Student: Which surface of the target does the binder cover?

Tutor: The target is a flowering-plant protein with the ferredoxin-like fold of ribosomal protein uL30. The binder lays a strand between two target strands, while its helices cover neighbouring helices and loops. All structures and binding outcomes here are computed, not measured.

Student: Here is the target: MTESPLSLDRINAIDPKTRKILQLLRLRQIFNGVFLKVNMATINMLRRVEPYVTYGYPNLKSVKELIYKRGFGKLNKQRIALTDNSVVEQGLGKFGIICVEDLIHEIMTVGPHFKEANNFLWPFKLSAPLGGLKKKRNHYVEGGDAGNREDYINELLRRMN

And the starting binder, our first reference: SELAEDEAFLERWIARYERLLREAEGRFDPEEVARLVSDEFMAAIARIAERHDFFIFIFAVRPEPEGEFRERRLRSALSIARELLERVRAAQ

Structure prediction before any mutation:
């Protein structure tokens, strides 16, 4: 089979309800990533998809690097690189977000337009991590690829960005 | 104050579930763990997360077997609660 090895549709039969939630989160391929505001609805989604995702608490450096190195926006249904502030202003200017720094600020502070800013951002397409994801050898609580990595997400993102 | 109430609430929930984890050492049934990561606990941390504008970064990986992962769901939820507690304390 020559299908993309990163496609979630090609990795074991995923329960249809779980697949739908992954699609709602816009996680269609392995190593696709998004920011997610935590509330009742999204925490319930997270509970459902947790064996299929990894997540954690990104710091400012990680958010900046993701957006500057891998950031794309959605303009007129097209994936456009965030190469200058005019792309951000064109997509989010009506919300007072006119530059990449405003976008980063909105994400970091979970501002009133977090949803619009996050939906403007195209899901990040990350590289496979240098050194692999590596199964944990310390404790089963830390083990595996999926689950909450807490602040360790920041080191992992550095190896994938 | 609201911050003190959030702090006390998180402390009680964290202590309750850490105690349950200690008491279940080596005897955790995956179905029982799934019930312990329940609507009550998740609702509590979600409500406080909404008040404190909490966000994560999440990306898809190759799926893990369900086995021990159900226990990790409780530990993952406790991690979120602890992170929120740190933020609540820092805001005071």
């Amino acid at each position: 089979m020559t299908e993309s090895p990163l496609s979630l549709d090609r990795i074991n039969a995923i329960d249809p309800k779980t697949r739908k939630i992954l699609q709602l989160l816009r996680l269609r391929q392995i190593f696709n990533g998004v920011f997610l505001k935590v509330n009742m609805a999204t925490i319930n989604m997270l509970r459902r998809v947790e064996p299929y995702v990894t997540y954690g608490y990104p710091n400012l450096k990680s958010v900046k690097e993701l957006i500057y190195k891998r950031g794309f926006g959605k303009l007129n249904k097209q994936r456009i690189a965030l190469t200058d502030n005019s792309v951000v202003e064109q997509g989010l200017g009506k919300f007072g977000i006119i530059c990449v720094e405003d976008l980063i600020h909105e994400i970091m502070t979970v501002g009133p337009h977090f949803k619009e800013a996050n939906n403007f951002l195209w899901p990040f397409k990350l590289s496979a991590p240098l050194g692999g994801l590596k199964k944990k050898r310390n404790h089963y609580v830390e083990g595996g690829d999926a689950g909450n990595r807490e602040d360790y997400i920041n080191e992992l993102l550095r190896r994938m960005n | 104050s609201e911050l003190a109430e959030d702090e006390a609430f998180l402390e009680r929930w964290i202590a309750r579930y850490e105690r349950l984890l200690r008491e279940a050492e080596g005897r955790f049934d995956p179905e029982e763990v799934a019930r312990l990561v329940s609507d009550e606990f998740m609702a509590a941390i979600a409500r406080i997360a909404e008040r404190h504008d909490f966000f994560i970064f999440i990306f898809a990986v190759r799926p893990e077997p369900e086995g021990e992962f159900r226990e990790r769901r409780l530990r993952s939820a406790l991690s979120i609660a602890r992170e929120l507690l740190e933020r609540v304390r820092a805001a005071q």

What do the binder edits Leu3Asp, Tyr17Lys, Glu64Gly and Gly67Asp do?

Tutor: Only loop residue Glu64 touches the target, at Pro51 and Gly144 to Ala146. Predicted binding is about unchanged. Gly64 keeps just the backbone bond to target Pro51; perhaps escaping repulsion from target Asp145 offsets the lost packing.

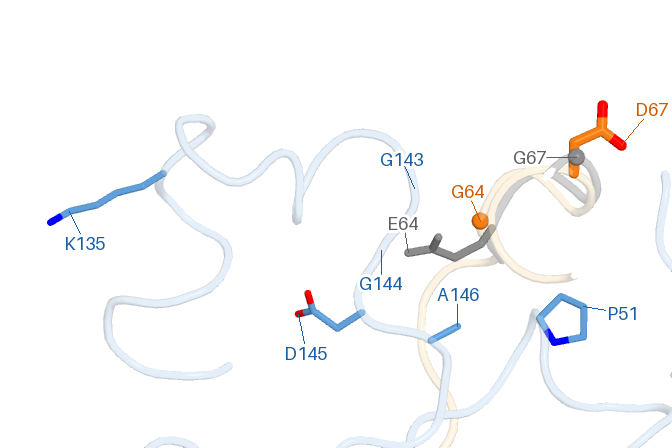
Glu64Gly and Gly67Asp near target Pro51 and Asp145, with old side chains gray, new ones orange and target residues blue. The close-ups each come from a single predicted structure, whose polar contacts are dashed; the discussion ignores those that don't recur across predictions.

Student: What about Ala43Leu and Glu50Lys in helix 3?

Tutor: Ala43 rests against target Met40, and Glu50 against target Asn39. The predicted effect is negative. Leu43 only grazes the target and Lys50 has no lasting contact, so either loss could matter.

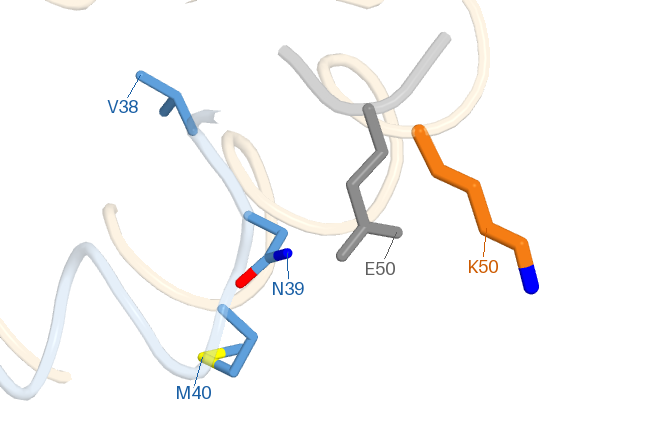
Glu50Lys near target Asn39 and Met40.

Student: And Ala60Pro, Glu64Gly, Arg70Asn and Ser79Gln?

Tutor: Strand residue Ala60 touches target Leu8 and pairs with the Phe31 and Asn32 backbone. Ser79 hydrogen-bonds to target Tyr57, Asn148 and Glu150; Glu64 sits as before, and Arg70 is free. Expected affinity hardly moves. Proline, lacking an amide hydrogen, loses the Asn32 bond but adds packing on target Leu27 and Ile30, possibly compensating.

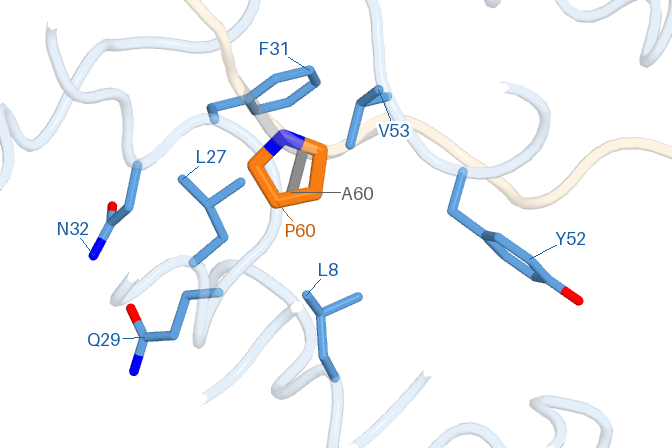
Ala60Pro near target Leu27, Phe31 and Asn32.

Student: Ile56Ala, Glu66Gln, Arg72Glu and Ser76Asn?

Tutor: Strand residue Ile56 packs against target Leu36, Tyr55 and Tyr57. Ser76 bonds to target Glu50, while Glu66 and Arg72 only brush the surface. This design is predicted to bind worse. Ala56 keeps its backbone bond but packs only on target Tyr57, a plausible cost among four edits.

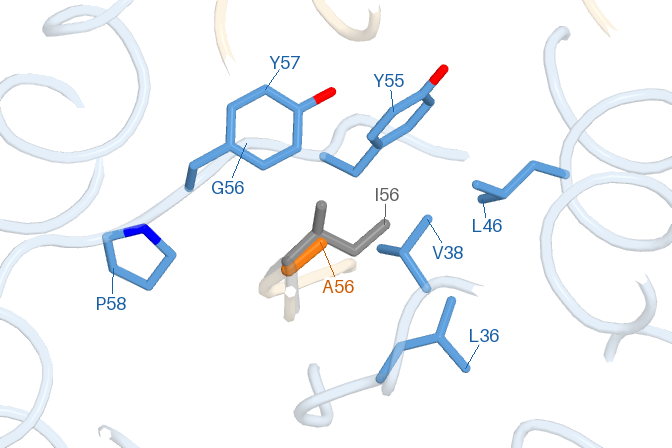
Ile56Ala near target Leu36, Tyr55 and Tyr57.

Student: Arg82Thr alone?

Tutor: Arg82, in helix 4, makes no steady target contact. The predicted effect is neutral. Threonine makes none either.

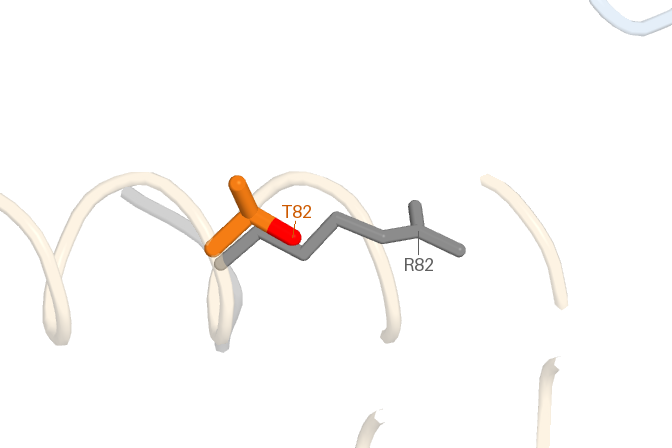
Arg82Thr, with no target residue close enough to draw.

Student: Phe59Asn, Ala60Tyr, Val61Tyr and Ser76Ile?

Tutor: Strand residue Phe59 lies against target Ile153, Leu156 and Met160, and Val61 against Val53, Thr54 and Leu133. Ala60 and Ser76 sit as before. These edits are expected to reduce affinity. Both tyrosines add contacts, but polar Asn59 retains only its backbone bond, probably leaving a hydrophobic patch poorly covered.

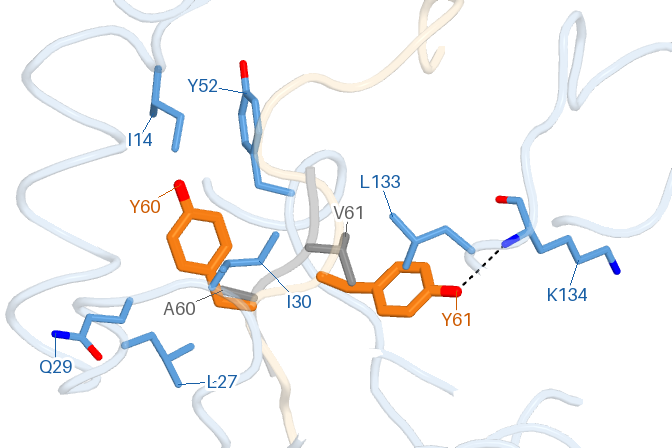
Val61Tyr and Ala60Tyr near target Leu27, Tyr52 and Leu133.

Student: Phe57Leu, in the strand?

Tutor: Phe57 fills a pocket including target Phe35, Pro58, Leu66, Phe124 and Leu126. The design is predicted to bind about as well. Leucine still reaches the first three, so a smaller hydrophobic group apparently suffices.

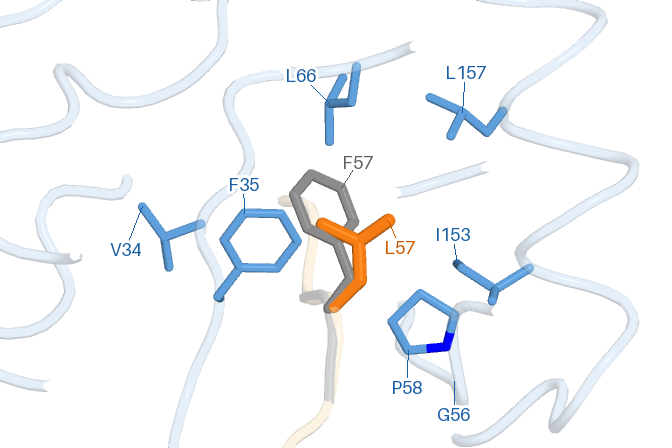
Phe57Leu near target Phe35, Pro58 and Leu66.

Student: Asp53Gly and Glu64Gln?

Tutor: Loop residue Asp53 touches target Val110, and Glu64 lies near target Asp145. No real change in affinity is expected. Gly53 nearly loses contact, while Gln64 keeps its backbone bond without the charge. Neither original side chain looks essential.

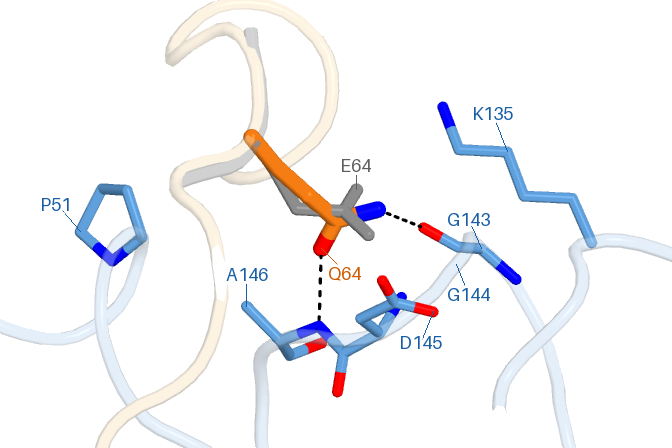
Glu64Gln near target Pro51 and Asp145.

Student: Ala44Gly, Ser76Asn, Ile80Val and Arg82Thr?

Tutor: Ser76 bonds to target Glu50 and Ile80's backbone to target Tyr57; the others touch nothing. The predicted effect is positive, and this becomes the reference. Asn76 adds bonds to target Asn148, and binder Arg73 gains a salt bridge with target Glu50. That network may help, although Ser76Asn also appeared in a design that fared worse.

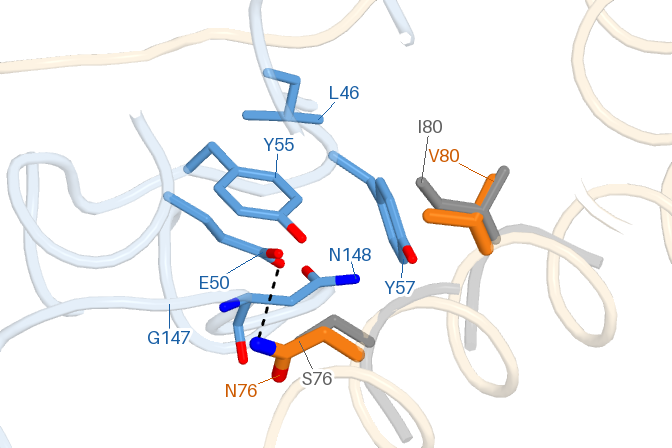
Ser76Asn and Ile80Val near target Glu50, Tyr57 and Asn148.

Student: Met42Phe and Ser79Asn on that reference?

Tutor: Met42, in helix 3, packs on target Ile43 and Arg47; Ser79 bonds around target Tyr57. The pair is expected to enhance affinity and is carried forward. Phe42 covers the same residues, Asn79 bonds to the Tyr57 backbone, and binder Glu18 gains a salt bridge with target Arg149. The helices may sit better, but neither edit is isolated.

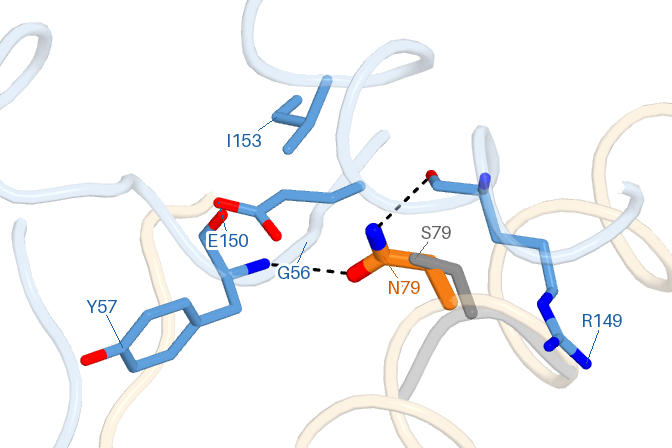
Ser79Asn near target Tyr57 and Arg149, with the old binder laid onto the new pose.

Student: Tyr17Leu?

Tutor: Tyr17, in helix 1, has no steady target contact. The design is predicted to bind better and becomes the reference. Leu17 has none either, so contacts don't explain this; it might improve the binder's own packing.

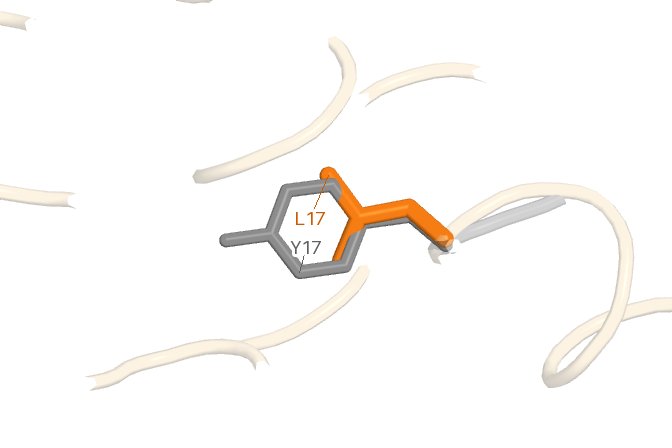
Tyr17Leu, with no target residue close enough to draw.

Student: Ala60Ser?

Tutor: Ala60 now touches target Leu8 and Ile30. Predicted affinity stays about level. Serine trades that packing for hydrogen bonds to the backbone of target Gln29, Phe31 and Asn32, apparently an even exchange.

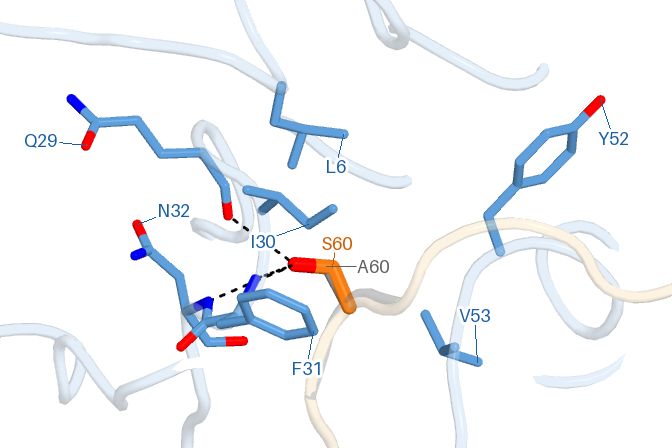
Ala60Ser near target Gln29, Phe31 and Asn32.

Student: Glu18Arg and Phe69Leu?

Tutor: Glu18 pairs with target Arg149, and Phe69, in helix 4, covers target Glu50 and Pro51. Here the predicted effect is negative. Arg18 pairs with target Glu150 instead, and Leu69 reaches only Pro51. Either the charge reversal or the reduced cover could be responsible.

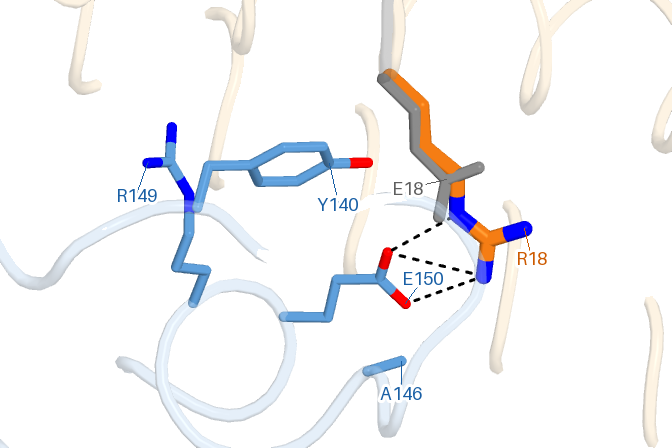
Glu18Arg near target Arg149 and Glu150.

Student: Ala49Gly, Phe55Tyr, Val61Gly and Asn76Ser?

Tutor: Ala49 touches target Val38, and strand residue Phe55 sits among target Phe35, Pro58, Ile107 and Phe114. Val61 packs on target Val53, Thr54 and Leu133, and Asn76 now bonds to Thr54. Predicted binding is much the same. Tyr55 keeps most ring contacts and bonds to the target Pro58 backbone, perhaps offsetting packing lost by the glycines.

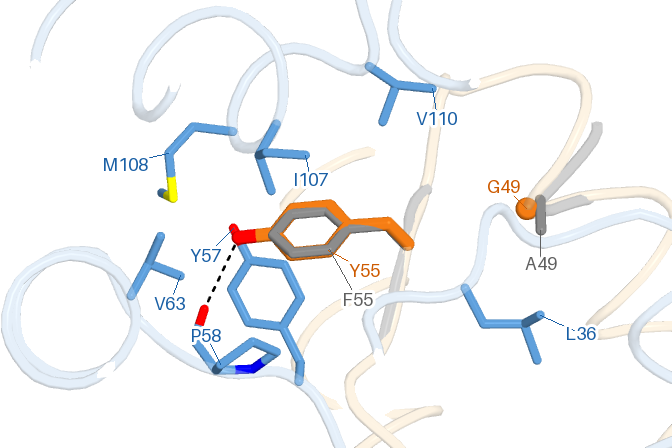
Phe55Tyr and Ala49Gly near target Pro58, Ile107 and Val110.

Student: Ile45Met, Asp53Asn, Ile58Met and Glu83Tyr?

Tutor: Strand residue Ile58 packs on target Val34, Leu36, Val53 and Tyr55. Ile45 grazes target Val38 and Ile43, Asp53 touches Val110, and Glu83 touches Tyr57. This design is predicted to bind far worse. Met58 leaves target Val53 for Leu25 and Leu27, and the others change little. Branched isoleucine may suit the strand better, but the contacts hardly explain so large a drop.

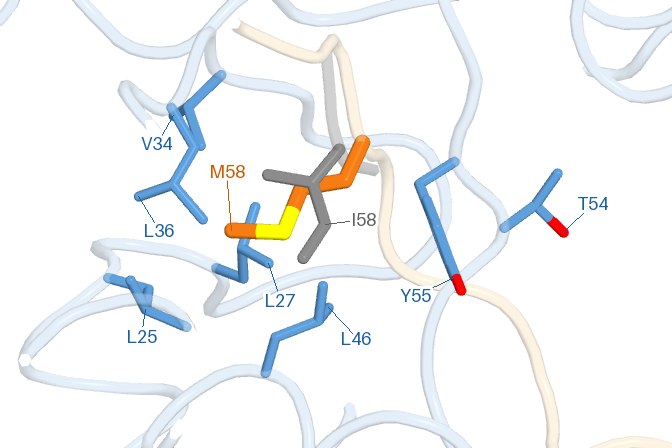
Ile58Met near target Leu25, Leu27 and Val34.

Student: Phe54Val and Ala60Leu?

Tutor: Loop residue Phe54 packs on target Val38 and Tyr57, and Ala60 on Leu8 and Ile30. The predicted effect is strongly negative. Val54 loses target Tyr57, while Leu60 also meets Leu22, Leu27 and Tyr52. Crowding would fit the other results at position 60, but the missing ring could equally matter.

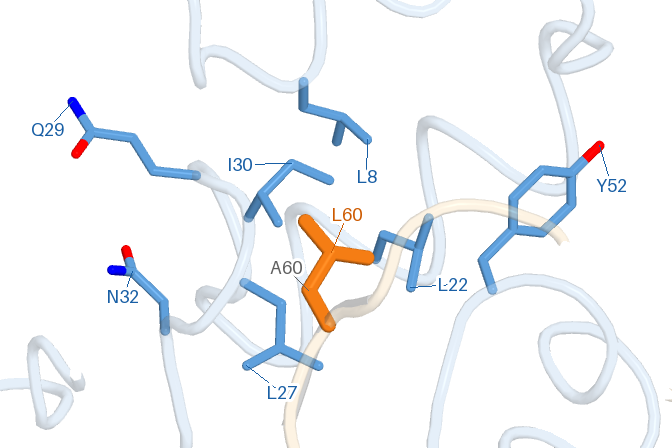
Ala60Leu near target Leu22, Leu27 and Tyr52.

Student: Leu21Gln?

Tutor: Leu21, in helix 1, has no lasting target contact. The edit is expected to reduce affinity. Glutamine has none either, so I can only infer that a polar group disturbs the binder's fold.

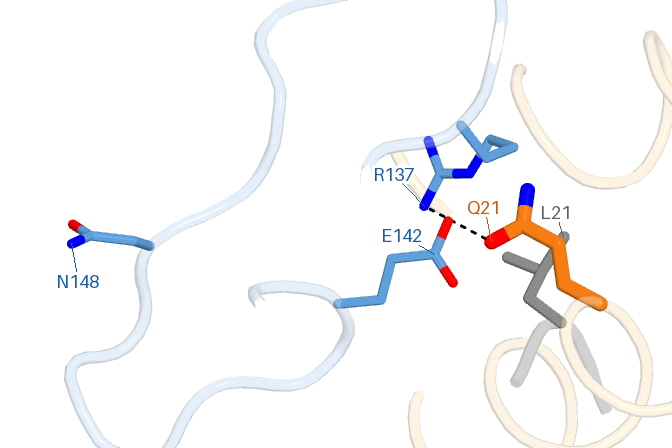
Leu21Gln near target Arg137, Glu142 and Asn148.

Student: Glu18Gln, Asp39Gln, Glu71Asp and Arg72Trp?

Tutor: Glu18 and Asp39 form salt bridges with target Arg149 and Arg47. Glu71 skims target Lys134 and Arg137, and Arg72 bonds to the backbone of target Glu50, Pro51 and Val53. The design is predicted to bind much worse. Both bridges vanish, and Trp72 gives up those bonds to pack on target Leu133 and Tyr152. The polar losses probably add up.

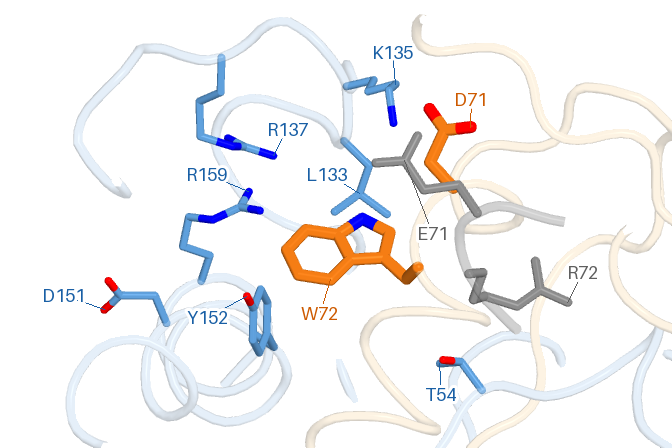
Arg72Trp and Glu71Asp near target Leu133, Arg137 and Tyr152.

Student: Which design is best overall?

Tutor: The reference carrying Tyr17Leu, Met42Phe, Ala44Gly, Ser76Asn, Ser79Asn, Ile80Val and Arg82Thr. It has a confidently modelled interface and is predicted to bind far better than the start: SELAEDEAFLERWIARLERLLREAEGRFDPEEVARLVSDEFFAGIARIAERHDFFIFIFAVRPEPEGEFRERRLRNALNVATELLERVRAAQ

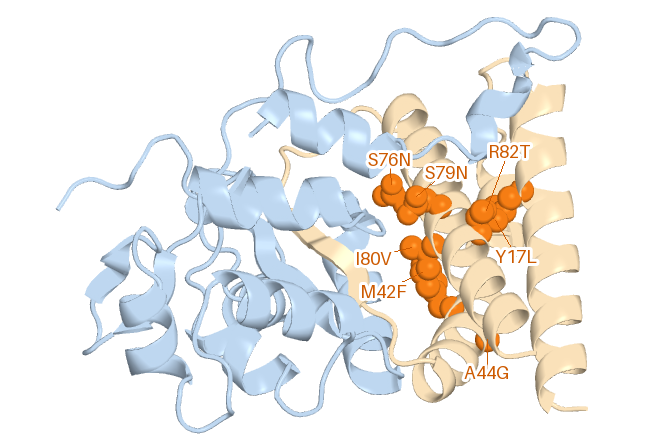
The final complex, with the target pale blue, the binder pale orange and side chains that differ from the start as orange spheres.

Student: So what does this target want?

Tutor: The predictions favor a hydrophobic, backbone-paired stretch at binder positions 54 to 59: rings at 54, 55 and 59, isoleucine at 56 and 58, and phenylalanine or leucine at 57, followed by a small residue at 60. Around it, they favor acids at 18 and 39 facing target arginines, Phe42 against target Ile43, Arg72 bonding to target backbone, and small polar groups at 76 and 79. Leucine suits 17 and 21, off the interface, while 64 and 82 are tolerant. Much of this rests on combined edits, but the predictions argue against stripping the strand's hydrophobic packing, adding bulk at 60 or removing the salt bridges.